Researcher: The target is a YbaB/EbfC family DNA-binding protein from Microbacteriaceae: MFTDADEAIARVEDDVRRAQGRAQRMSRLQEAAAAARGVGRGREVVVQVDQTGELVDLRIADAALSRGGAGVARLVLESMRMARTDLRRNLLAAASEILGDDDPVLGGLRAQLEADATAR

The starting antibody Fv, numbered sequentially along each chain, is: VH: QVQLQQSGPEDVKPGASVKISCKASGYSVTSSYMDWNWVKQSPGKGLEWLAHIGNGDNTQYNPSLKSRATLTVDKSSSTVYLELRSLTSEDSSVYYCARGSPYGSDHAMDYWGQGTTVTVSS VL: DIVMTQTPSSLPVSLGDQASISCRSSQSLLFTAGNNYLEWYLQKPGQSPKLLIYKASNRFSGVPDRFSGSGSGTDFTLKISRVEAEDLGIYYCFQNLLFPLTFGAGTKLELK

Modeller: All structures and binding outcomes here are predictions, not measurements.

Researcher: What does heavy-chain Y33R in CDR-H1 do in the first round?

Modeller: It is predicted to weaken binding. Tyr33 rests against the target's Leu92 and makes a backbone hydrogen bond to its Arg89. Arginine loses both and simply lies against Arg89, probably a poor neighbour for another positive charge.

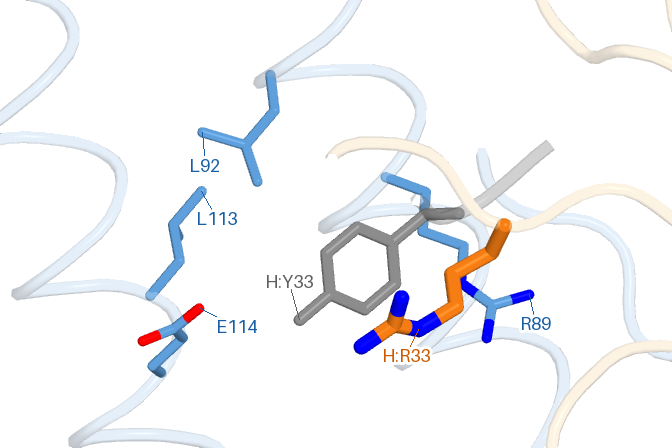
Heavy-chain Y33R near target Arg89 and Leu92, with the old side chain gray, the new one orange and target residues blue. Each close-up shows one of several predicted models, with close polar atoms joined by dashes; the discussion ignores those that don't recur across predictions.

Researcher: And light-chain F31Y, in CDR-L1?

Modeller: Computed binding goes down. Phe31 covers the target's strands at Val46 to Gln48 and Asp57 to Arg59. Tyrosine adds backbone hydrogen bonds there but loses Val47 and Leu58, suggesting that close nonpolar packing matters more. Phenylalanine stays.

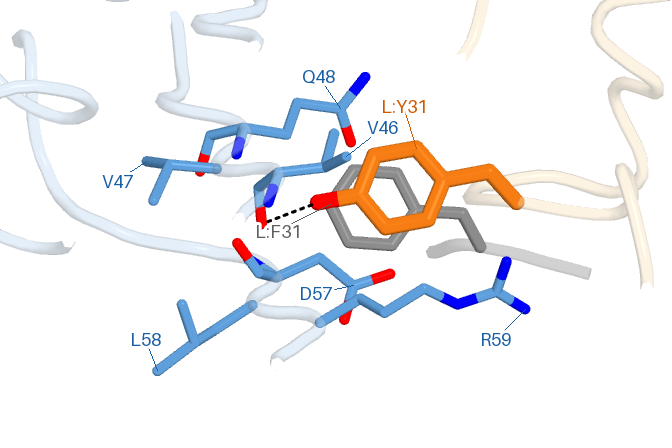
Light-chain F31Y with target Val46 to Gln48 and Asp57 to Arg59.

Researcher: How about heavy-chain Y27F together with light-chain L98M?

Modeller: Predicted binding is essentially unchanged, so neither is kept. Heavy-chain position 27 has no steady target contact with either ring. In CDR-L3, methionine retains leucine's contact with target Val46 but gives up Glu44.

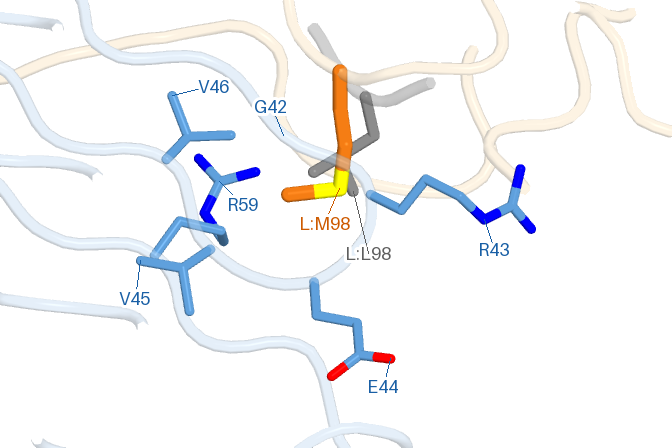
Light-chain L98M with target Gly42 to Val46 and Arg59.

Researcher: What about light-chain S28T?

Modeller: The calculation has no clear preference, and serine stays. Both residues make a backbone hydrogen bond to target Arg59, which plausibly leaves the extra methyl group with little to do.

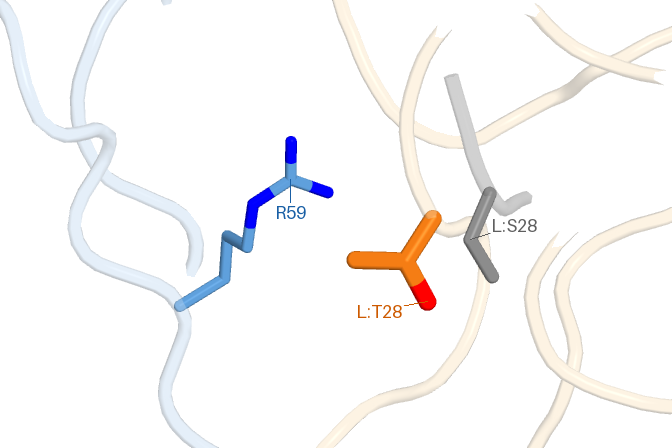
Light-chain S28T with target Arg59.

Researcher: The next round is light-chain F99D, in CDR-L3.

Modeller: It is strongly disfavored by the calculation. Phe99 lies along target Arg41, Gly42 and Arg43, with a hydrogen bond between its backbone and that of Gly42. Aspartate might seem a good partner for arginines, but the variant cannot be placed reliably, so its contacts are unknown. Losing the large nonpolar side chain is a possible cause.

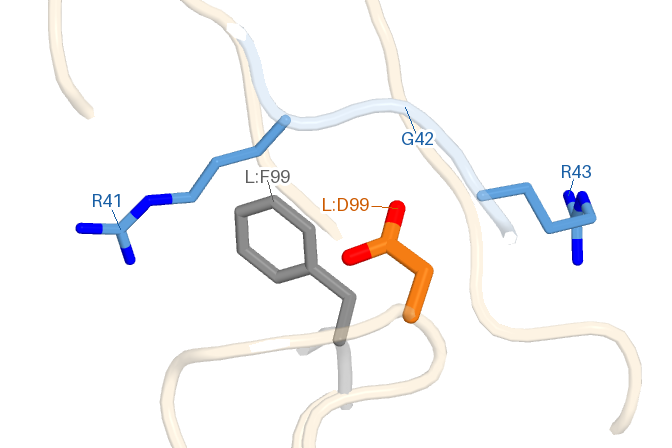
Light-chain F99D with target Arg41, Gly42 and Arg43.

Researcher: And light-chain F99N at the same site?

Modeller: This underperforms in silico. Asparagine only grazes those target residues and loses the Gly42 hydrogen bond, while the salt bridge from heavy-chain Asp35 to target Arg89 also disappears. A short polar side chain seems a poor fit even without a charge.

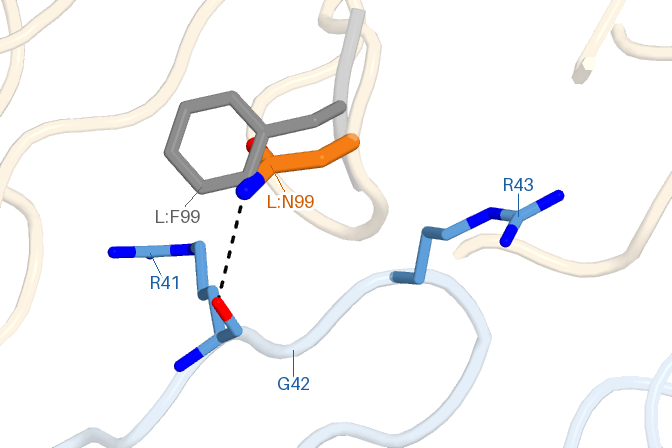
Light-chain F99N with target Arg41, Gly42 and Arg43.

Researcher: What if light-chain F99N comes with heavy-chain P102T, in CDR-H3?

Modeller: Predicted binding is reduced relative to the parent sequence. Asn99 again makes only glancing contact, and Thr102 meets target Arg89 where proline met Ala93. Since F99N is disfavored alone, the loss cannot be pinned on threonine. The parent sequence is still the starting design.

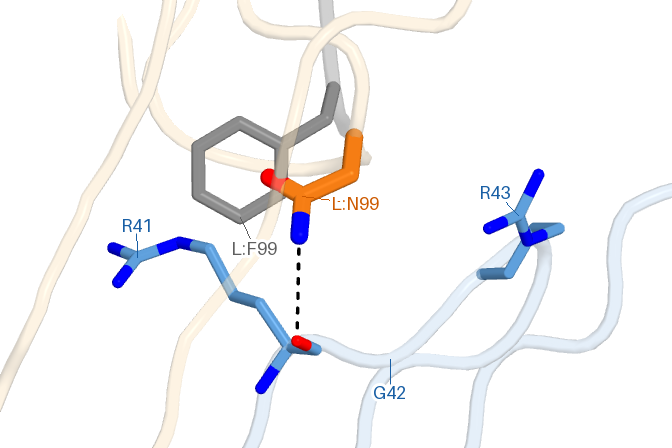
Light-chain F99N, from the paired substitutions, with target Arg41, Gly42 and Arg43.

Researcher: How do heavy-chain N58Y and Y103G fare together?

Modeller: The pair is predicted to strengthen binding, and both enter the parent sequence. In CDR-H2, Tyr58 keeps asparagine's contact with target Met82 and also reaches Arg120. In CDR-H3, Tyr103 only brushes target Asn90, Ala94 and Glu97, whereas glycine makes a backbone hydrogen bond to Asn90. Broader packing and a loop free to approach the helix could each help, but their contributions cannot be separated.

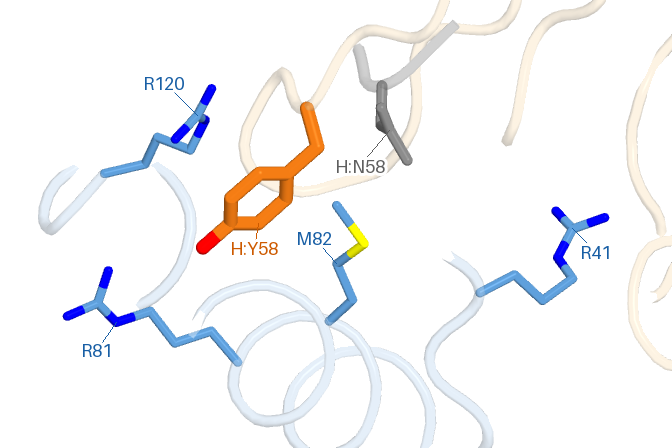
Heavy-chain N58Y with target Arg41, Arg81, Met82 and Arg120.

Researcher: What does light-chain L30D do in CDR-L1?

Modeller: Computed binding stays about level, and leucine remains. Both side chains are at the fringe of target Arg59, and no salt bridge forms. The new charge is presumably too far away to matter.

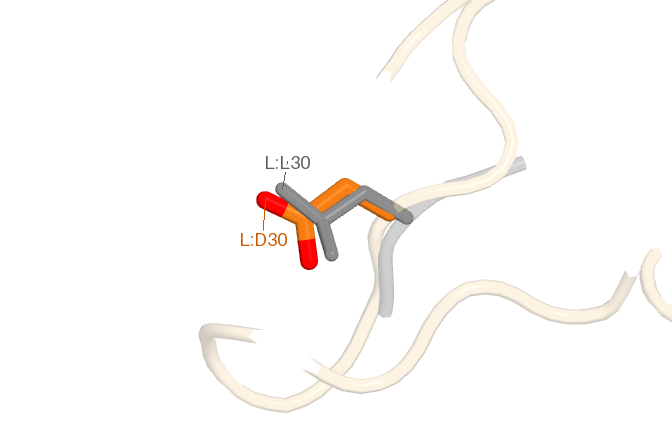
Light-chain L30D, with no target residue near enough to be drawn.

Researcher: And heavy-chain P102L?

Modeller: It performs much like the parent sequence in silico, so proline stays. Pro102 now sits against target Arg89 and Ala93, and leucine does the same. Backbone hydrogen bonds appear elsewhere, including one from light-chain Leu30 to target Arg59, without a net predicted gain.

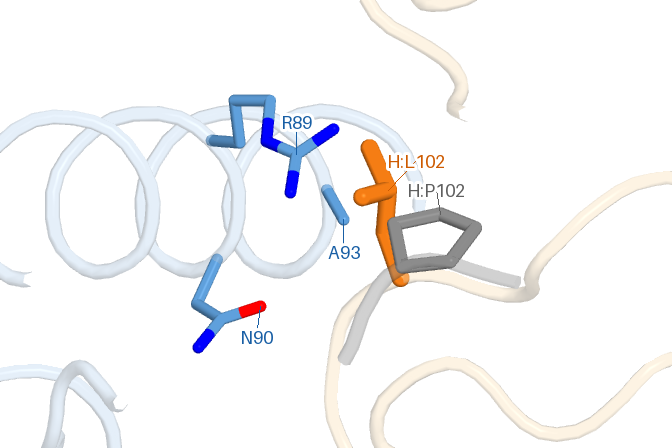
Heavy-chain P102L with target Arg89, Asn90 and Ala93.

Researcher: What happens with light-chain L101S, in CDR-L3?

Modeller: Predicted binding is about the same, and the substitution is left behind. Leucine and serine both merely skim target Arg41. Some heavy-chain contacts drop out, including a salt bridge from Asp35 to target Arg41, with no evident cost.

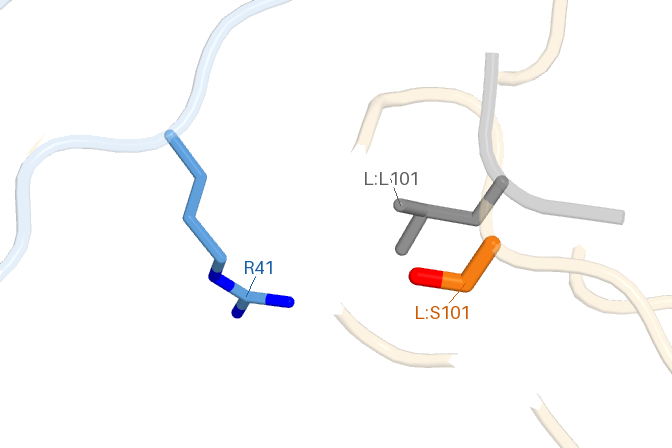
Light-chain L101S with target Arg41.

Researcher: What about light-chain F99M?

Modeller: Computed binding goes up, and Met99 joins the parent sequence. By this stage Phe99 contacts target Arg41 and Gly42, while methionine also reaches Arg43 and preserves the Gly42 backbone hydrogen bond. A flexible nonpolar chain may follow this turn better than a rigid ring, while offering the surface that aspartate and asparagine lack. Elsewhere, heavy-chain Gln60 gains a hydrogen bond to the backbone of target Arg41.

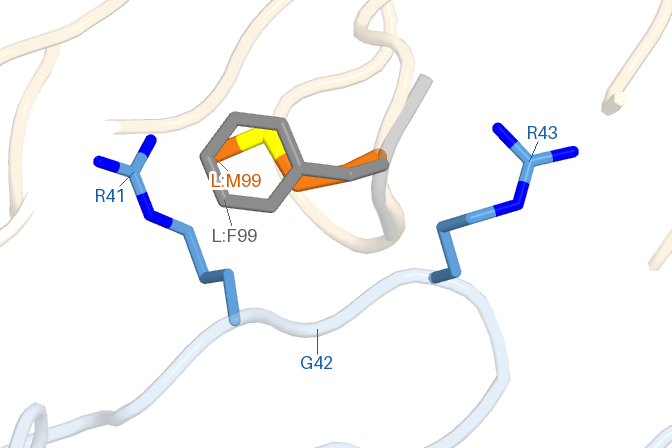
Light-chain F99M with target Arg41, Gly42 and Arg43.

Researcher: And heavy-chain Q60F, in CDR-H2?

Modeller: The calculation disfavors it, so glutamine stays. Phenylalanine keeps contact with target Met82 and adds Gly42, but its ring cannot make the hydrogen bond to the Arg41 backbone. The extra packing apparently does not repay that loss.

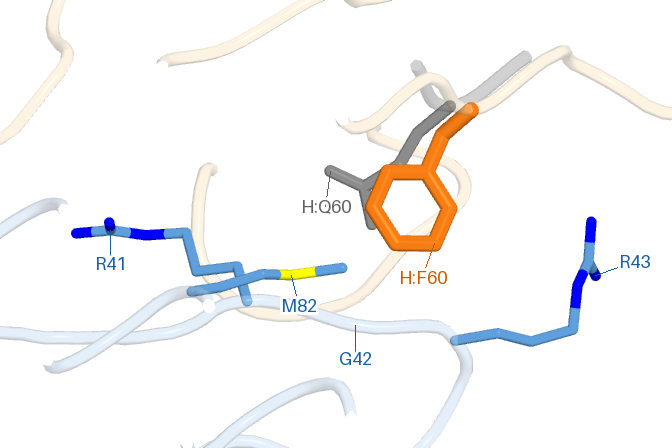
Heavy-chain Q60F with target Arg41, Gly42, Arg43 and Met82.

Researcher: How does heavy-chain N55P, also in CDR-H2, turn out?

Modeller: It outperforms the parent sequence in silico and is carried forward. Asn55 has only a faint contact with target Thr85 at this point, whereas proline nestles against Thr85, Asp86 and Arg89. Heavy-chain Tyr33 also gains contact with Thr85. The compact ring probably fits the helix surface and may stiffen the loop.

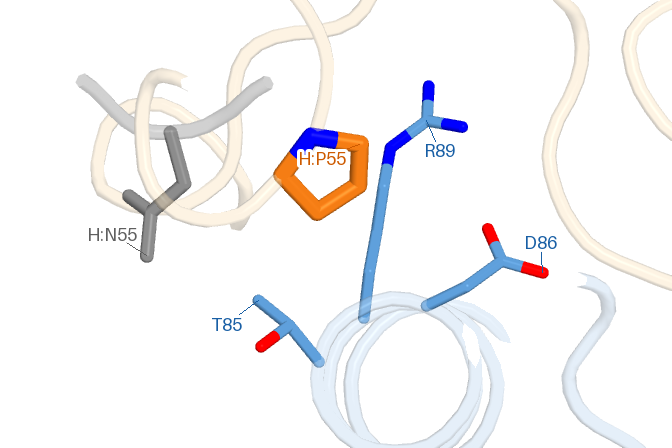
Heavy-chain N55P with target Thr85, Asp86 and Arg89.

Researcher: Which design comes out best overall?

Modeller: The one with heavy-chain N55P, N58Y and Y103G and light-chain F99M. Its predicted binding is greatly improved over the start, and its interface is modelled with confidence: VH: QVQLQQSGPEDVKPGASVKISCKASGYSVTSSYMDWNWVKQSPGKGLEWLAHIGPGDYTQYNPSLKSRATLTVDKSSSTVYLELRSLTSEDSSVYYCARGSPGGSDHAMDYWGQGTTVTVSS VL: DIVMTQTPSSLPVSLGDQASISCRSSQSLLFTAGNNYLEWYLQKPGQSPKLLIYKASNRFSGVPDRFSGSGSGTDFTLKISRVEAEDLGIYYCFQNLLMPLTFGAGTKLELK

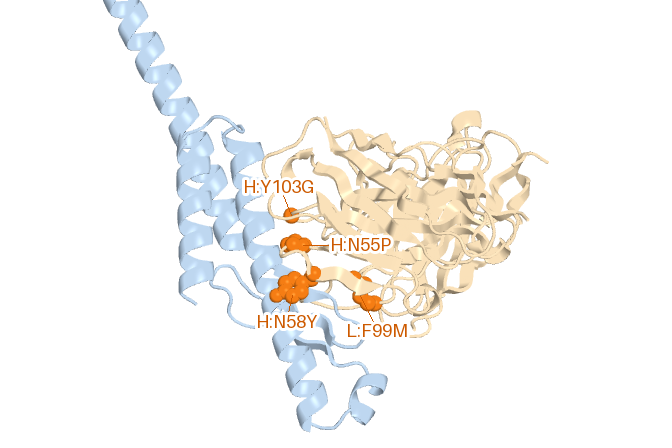
The final complex, with the target pale blue, the binder pale orange and side chains that differ from the start as orange spheres.

Researcher: So what does this target want from a binder?

Modeller: The predictions favor close packing that preserves backbone hydrogen bonds. The heavy chain holds the target helix around Arg89, using aromatic Tyr33, compact Pro55 and a salt bridge from Asp35. Heavy-chain Tyr58 and Gly103, favored as a pair, cover target Arg81 and Met82 and hydrogen-bond to Asn90, respectively. Heavy-chain position 60 prefers a side chain able to hydrogen-bond to the target's Arg41 backbone.

On the light chain, the predictions favor a nonpolar ring at 31 for the strands around target Val46 and Leu58, and a sizeable nonpolar residue at 99, best of those tried being methionine, for the Arg41 to Arg43 turn. They disfavor arginine at heavy-chain 33, phenylalanine at heavy-chain 60, an added hydroxyl at light-chain 31 and short polar residues at light-chain 99. Although the target surface is rich in arginine, neither added aspartate improves predicted binding.